The target was citrate synthase from Gammaproteobacteria.

Target sequence: MADTKYWDERNQTIVSSVGHWSGGNDVNVRGYSLMNELMGNVSYLQLVILNATGKFVARNIADWLEVCFMGLSYPDSRIWCNQIAAYAADTNTSVVASATSAILAADSRAYGGSQARKLSMQAQLEMYKNYKEGISLGQIIKSVKFKNGKPIIVGFARPIDRDDERLKPFSDVQKKLGIEQGEYLKFALKLSQYLNEHYQLSINCGGYASAFLLDHGFTPEEGYKINAFAVVSGAVACFNNFEKQSANSFIPMKCQDIEYIGRAPRAIEE

Starting minibinder: SSELEKLLLGGDKEFESLFDDEDDEDLKDLRETFLAVASVLYFDFVKRNGSVEEGLEMVDRLKIIFRVVVEEYKENN

Predicted complex (target, then binder):
């Protein structure tokens, strides 16, 4: 009757292309030995990218993307996903629930989360394709959706009078790590200059990182997966700040300022 | 689930009306984000504290954060 041979041969077997405990004292990660090749020899973010995409990148590429994670880890409770983490602490929930909730909040299309990474990469791919075909920047921009006389381009909505302070460190570290700008980043910076001159807008750190990922062969979906957990460190810091305060001390309202009462400015000890 | 959604929204018509724009995919996404966050926090709270009533009160206060986020979104869009 029905052929059951396929299922009988695979009974109690999980099919996987990503890895497995390979017996003895090792684990297979996309064909690499975890115990003999990866542990102690590559950075954690190289492993994160390998797991998320199947791609093993050079150390300097991963080190730059780690700096991008730092730029998404501000320990400031005014940031939306960090407000969620602070609220979790204030209501005596766990740090695990807090971090999970912050990630979910940061996965918003509207507020520069993980979906925004995918959306910006998609937009830049399409705009660059048109630009390479000879369509002017002006025409490319006029074909996008507008609101209040300004084009809506994910990653390029920074008002001209509030420059993104992360762009300089991003550029400086890229140079320090010996990573040349590729064609997507060069295009993104030209696009930013045009938007600045005609619409009083500029690239933000998300737009920069999206272009960086395109330069290194990542797809929008891969960029989304790499970025999924980037906010966790700053969110945990905000959890820590409120976990020891009186219950209901955090009021989730618009807050314009932080009163900093922590450790005085200091240098990293060597 | 539909039952979990009803529980977390609590019949709060004022809060639900924040998301009333059938053509705004970002508002739809923000509504789903609320349900996801509230689910995680609600069950963790009830597990740790054993009170459904207090858990629902916690979810009601979470709506204040989301109201601010949605209103700020609407002002900028």
């Amino acid at each position: 009757m029905a052929d059951t041979k396929y299922w009988d041969e695979r009974n109690q077997t999980i099919v996987s292309s990503v890895g497995h405990w390979s017996g003895g004292n090792d684990v297979n990660v996309r064909g690499y030995s975890l115990m003999n090749e990866l542990m102690g020899n590559v950075s954690y973010l190289q492993l994160v990218i390998l797991n998320a995409t199947g791609k093993f990148v050079a150390r300097n590429i991963a080190d730059w993307l780690e700096v991008c994670f730092m730029g998404l880890s501000y320990p400031d409770s005014r940031i939306w996903c960090n407000q969620i983490a602070a609220y979790a602490a204030d209501t005596n929930t766990s740090v695990v629930a807090s971090a999970t909730s912050a990630i979910l909040a940061a996965d918003s299309r509207a507020y520069g989360g993980s979906q925004a990474r995918k959306l910006s990469m998609q937009a830049q791919l399409e705009m660059y394709k048109n630009y390479k075909e000879g369509i002017s920047l002006g025409q490319i921009i006029k074909s996008v959706k507008f609101k209040n006389g300004k084009p809506i381009i994910v990653g390029f909505a920074r008002p001209i009078d509030r420059d993104d302070e992360r762009l300089k460190p991003f550029s400086d570290v890229q140079k320090k790590l010996g990573i040349e700008q590729g064609e997507y980043l060069k295009f993104a910076l030209k696009l930013s200059q045009y938007l600045n001159e005609h619409y009083q807008l500029s690239i933000n750190c998300g737009g920069y990182a999206s272009a960086f990922l395109l330069d290194h062969g990542f797809t929008p979906e891969e960029g989304y997966k790499i970025n999924a957990f980037a906010v966790v460190s700053g969110a945990v810091a905000c959890f820590n700040n409120f976990e020891k305060q009186s219950a209901n001390s955090f009021i989730p309202m618009k807050c314009q300022d932080i009163e900093y009462i922590g450790r005085a400015p200091r240098a990293i000890e060597e | 689930s539909s039952e979990l959604e009803k529980l977390l929204l609590g019949g709060d018509k004022e809060f639900e009306s924040l998301f009333d724009d059938e053509d705004d995919e970002d508002l739809k996404d923000l509504r789903e984000t609320f349900l996801a966050v509230a689910s995680v926090l609600y069950f963790d709270f009830v597990k740790r504290n054993g009170s459904v009533e207090e858990g629902l009160e916690m979810v009601d206060r979470l709506k204040i954060i989301f109201r601010v986020v949605v209103e700020e979104y609407k002002e900028n869009n």

All structures and outcomes described here were computed, and none was tested by experiment.

The first design combined R61→V, F66→M, V68→D and V69→I in the binder, and predicted affinity fell. V61 could not keep the arginine's hydrogen bond to the target's N248, and the binder's M58 lost its backbone hydrogen bond to the target's Y87. The other three positions kept their partners.

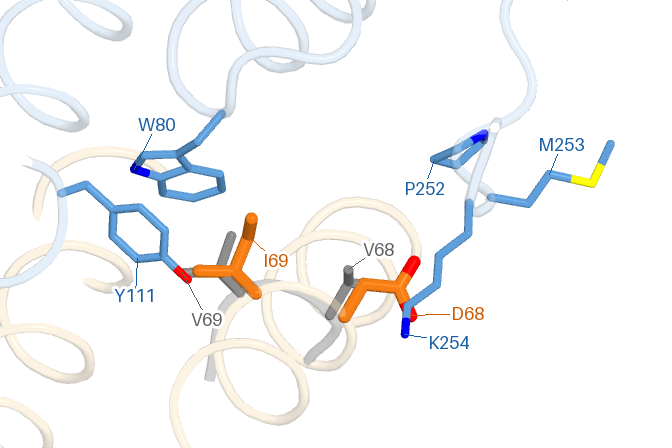
V69→I and V68→D beside the target's W80, Y111 and P252 to K254, with old side chains in gray, new ones in orange and target residues in blue. Here and below, any dashes link polar atoms that lie close in one sampled model; the discussion ignores those that don't recur across predictions.

With R48→T, F66→H and N76→Q, the modelled interface deteriorated. R48 had hydrogen-bonded to the backbone of the target's N92 and lain against T93 and S94, a loop that threonine was probably too short to reach. H66 still met the target's W80, and position 76 had no lasting contact either way.

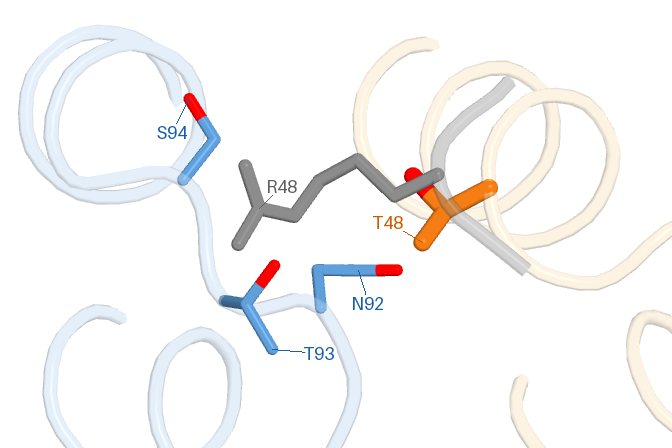
R48→T with the target's N92, T93 and S94.

T33→F, M58→W and I64→W lowered predicted affinity sharply. The complex could no longer be modelled with confidence. Three bulky rings may have crowded the helical faces where T33 had met the target's W80, and M58 its Y87 and T91.

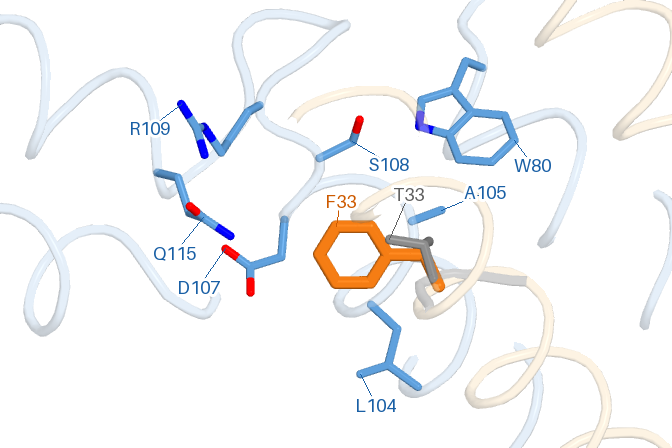
T33→F near the target's W80, L104, A105 and R109.

E25→A left predicted affinity essentially unchanged. Both side chains only grazed the target's R109, so this charge seemed to contribute little.

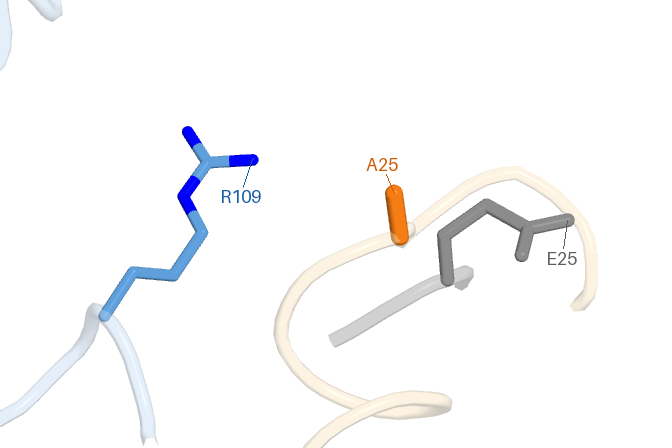
E25→A and the target's R109.

The substitutions L41→F, R48→H and R61→L made the modelled interface deteriorate severely, leaving no reliable placement for the binder. They replaced a leucine resting on the target's A97 and S101 and two arginines hydrogen-bonded to its N92 and N248, but their separate effects were unknown.

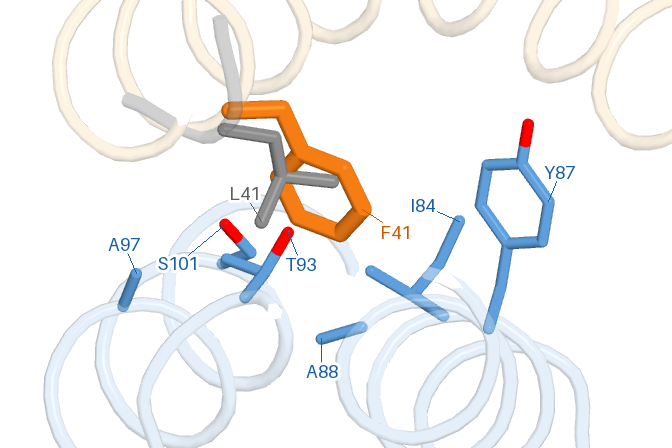
L41→F among the target's I84, Y87, A88, T93, A97 and S101.

After I65→F, predicted affinity held about level. The ring kept the target's I84 and P252 and exchanged Y87 for W80 and Q83, apparently an even trade.

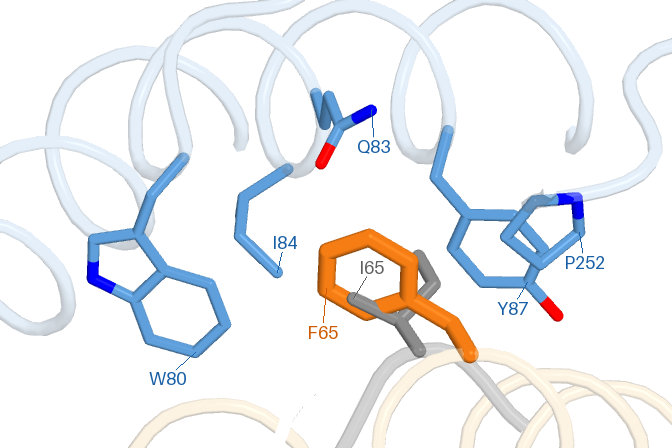
I65→F with the target's W80, Q83, I84, Y87 and P252.

V69→Y raised predicted affinity, and this became the best design so far. Tyrosine retained valine's packing against the target's W80 and Y111 and its backbone hydrogen bond to Y111. It also lay against the target's Q83 and hydrogen-bonded to that residue and to the backbone of R78. A ring tipped with a hydroxyl probably suited this site because it offered both nonpolar surface and a polar group with long reach.

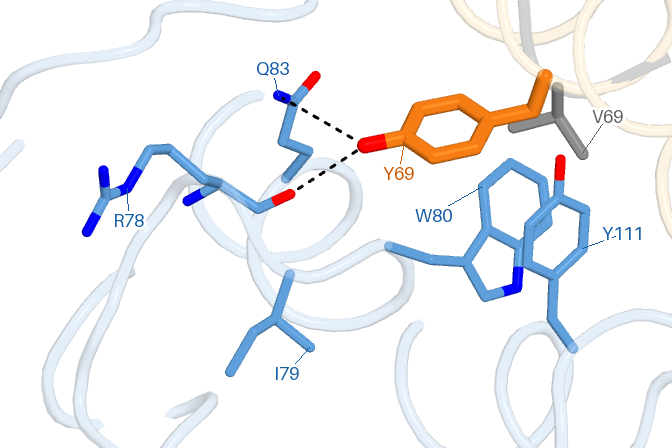
V69→Y beside the target's R78, I79, W80, Q83 and Y111.

When L30→Y, F66→I and Y69→Q were made on that design, the modelled interface deteriorated. Q69 touched only the target's W80, with none of tyrosine's hydrogen bonds. Y30 also met W80, giving up leucine's contacts with the target's A110 and Y111, while I66 kept the same partner as before.

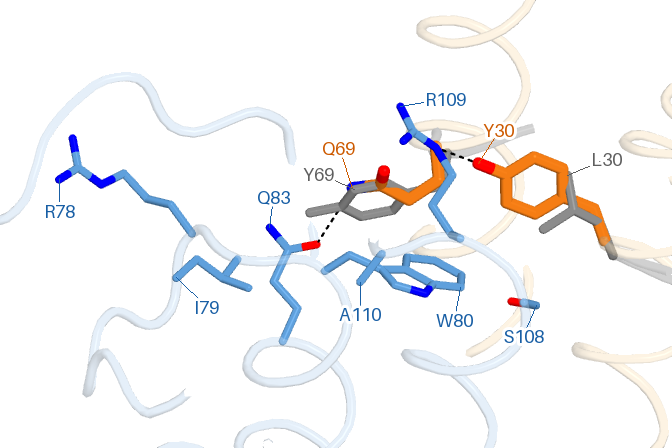
Y69→Q and L30→Y near the target's R78 to W80, Q83 and S108 to A110.

L41→F on its own lowered predicted affinity. The ring left the target's A97 and reached I84, Y87 and A88, while the binder's F45 lost touch with the target's T91. Although phenylalanine found more neighbors, leucine seemed to fit better between these helices.

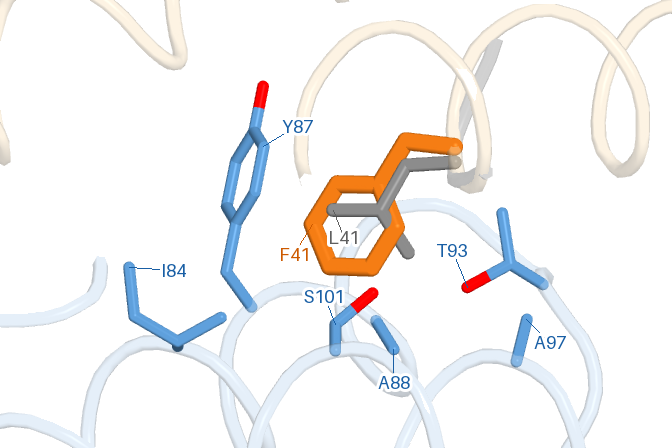
L41→F with the target's I84, Y87, A88, T93, A97 and S101.

Predicted affinity fell with N49→L, V68→Y and Y73→M. Leucine could not reproduce the hydrogen bond from N49 to the target's N92, and the binder's R48 lost its bond there too. Y68 no longer met the target's K254, and M73 only brushed A110 and Y111, where tyrosine had packed and made a backbone hydrogen bond.

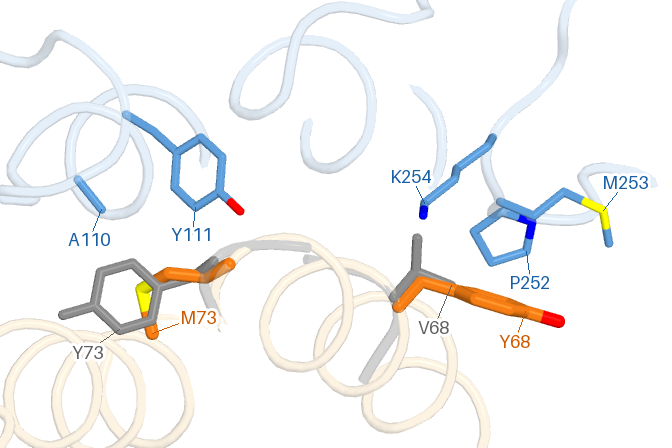
V68→Y and Y73→M with the target's A110, Y111 and P252 to K254.

D29→I, F45→N, R48→N and Y69→I together brought a steep fall in predicted affinity. I29 forfeited aspartate's hydrogen bonds to the target's Q115 and R109 backbone, and I69 lacked tyrosine's bonds to R78 and Q83. Both asparagines bonded to the target's backbone, at T91 and N92, but neither packed against that loop as its larger predecessor had.

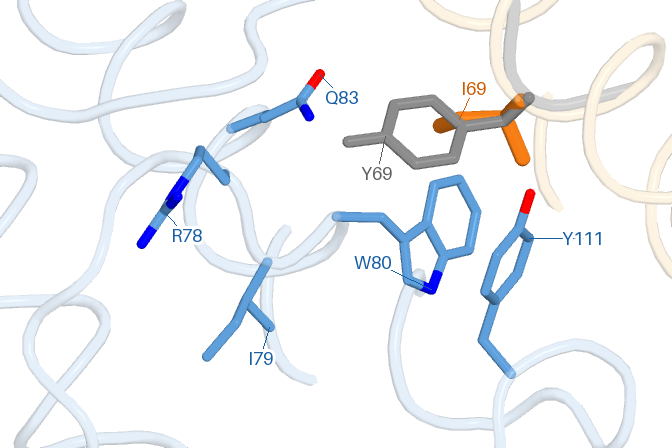
Y69→I beside the target's R78, I79, W80, Q83 and Y111.

The single substitution L30→R caused the modelled interface to deteriorate greatly. Leucine had rested on the target's A110 and Y111, which arginine hardly touched, and the binder's Y69 lost its hydrogen bonds to the target's R78 and Y111. A long, charged side chain probably suited this nonpolar patch poorly and unsettled the neighboring helix.

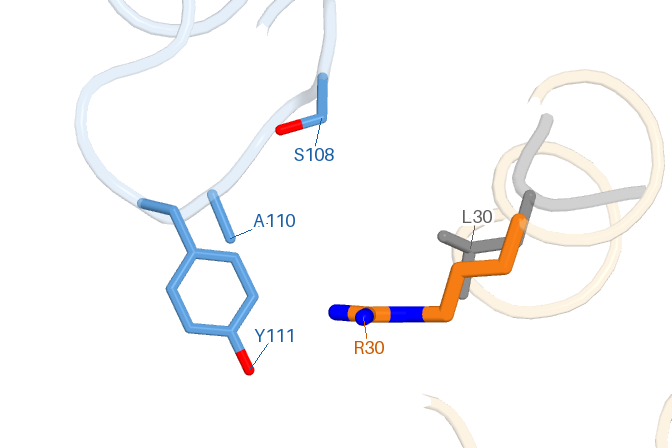
L30→R with the target's S108, A110 and Y111.

With L30→M, D44→H, N49→Y and Y69→N, predicted affinity dropped sharply. M30 lost contact with the target's A110, H44 lost aspartate's bond to the S94 backbone, and N69 no longer reached R78. Y49 added a bond to the backbone of the target's N92, but the binder's F45 came away from T91 and T93 in the same loop.

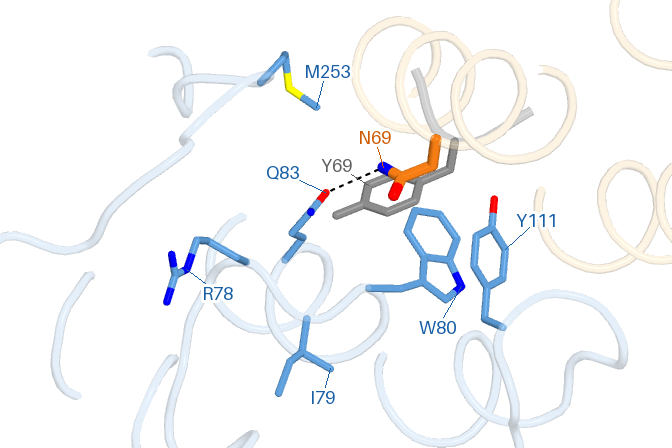
Y69→N among the target's R78 to W80, Q83, Y111 and M253.

F45→H, I65→F, V68→I and Y69→A improved the modelled interface, giving a new best design so far. H45 hydrogen-bonded to the backbone of the target's T91 while still packing against T93. F65 spread across the target's Q83, Y87, F250 and P252, I68 met P252 and M253, and the binder's E75 formed a salt bridge with the target's K254. Alanine gave up tyrosine's side-chain hydrogen bonds but preserved the contacts with the target's W80 and Y111. Since I65→F had earlier been neutral, the smaller residue one turn away may have helped accommodate its ring, although no substitution could be credited alone.

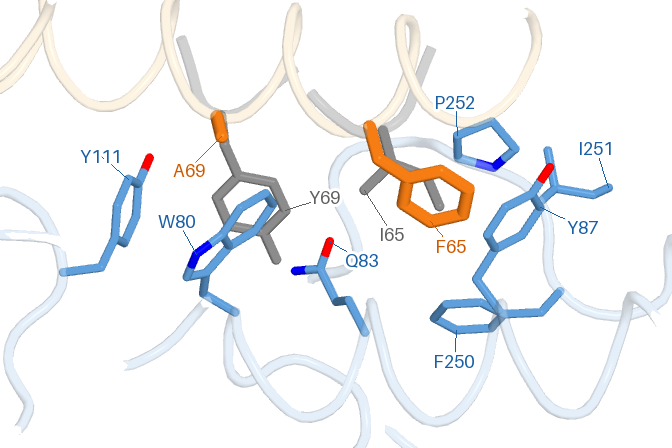
I65→F and Y69→A with the target's W80, Q83, Y87, Y111 and F250 to P252.

Added to this design, V40→K, R61→Q and E75→F made predicted affinity fall steeply. F75 abolished the salt bridge to the target's K254, and the binder's D44 and N49 each lost a hydrogen bond, to the target's S94 and N92 respectively. K40 still touched the target's A97 and T100, perhaps at the cost of burying a charge, and Q61 stayed against Y87.

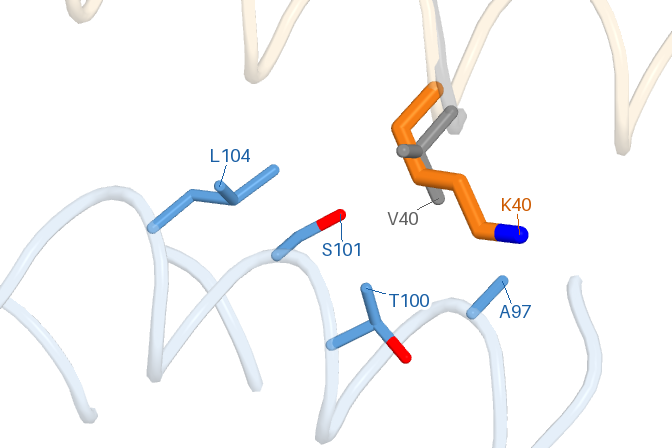
V40→K beside the target's A97, T100, S101 and L104.

With F19→Y, F43→P and I64→G, predicted affinity rose, and all three were kept. Positions 19 and 43 had no lasting target contact before or after, and glycine only skimmed the target's P252, where isoleucine had packed. Elsewhere, E25, H45 and F65 gained contacts with the target's R109, T91 and I251, respectively. The binder may have settled differently, but the substituted residues' own contacts did not explain the gain.

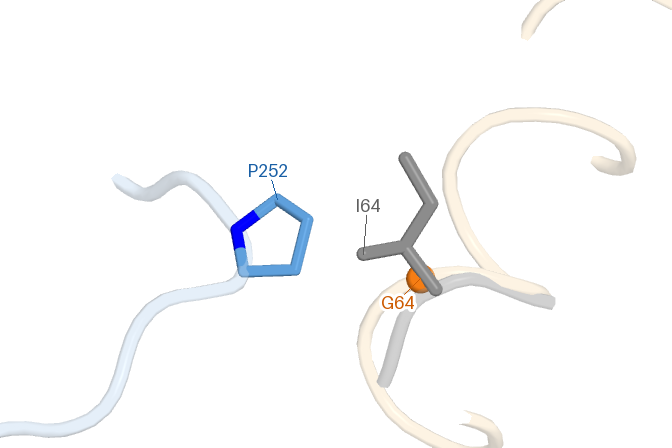
I64→G and the target's P252.

This design was the best overall, with a confidently modelled interface and far higher predicted affinity than the start. It carried F19→Y, F43→P, F45→H, I64→G, I65→F, V68→I and V69→A.

Final minibinder: SSELEKLLLGGDKEFESLYDDEDDEDLKDLRETFLAVASVLYPDHVKRNGSVEEGLEMVDRLKGFFRIAVEEYKENN

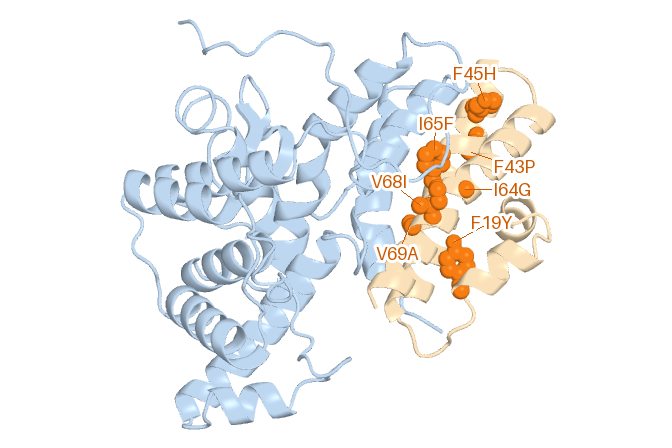
The final complex, with the target in pale blue, the binder in pale orange and side chains that differ from the start as orange spheres.

The predictions favored two binder helices presenting a largely nonpolar face with polar anchors at its edges. Along one, leucine suited position 30 against the target's Y111, and aliphatic V40 and L41 covered its A97, T100 and S101. Along the other, M58, L62 and F65 gathered around the target's Y87, F66 met W80, and F65 and I68 lay against its F250 to K254 loop. Position 69 had kept contact with the target's W80 and Y111 in every improved design, either as a hydrogen-bonding tyrosine or as alanine beside F65.

At the edges, the predictions favored acidic D26 and D29 facing the target's R109, and E75 facing its K254. The target's T91 to S94 loop was served by hydrogen bonds from D44, H45, R48 and N49. The clearest substitutions to avoid were arginine at binder position 30 and phenylalanine at 41, each unfavorable alone. Shortening R48, removing the acids at 29 or 75, placing lysine at 40 and adding several bulky rings at once were also disfavored, though only in combination with other changes.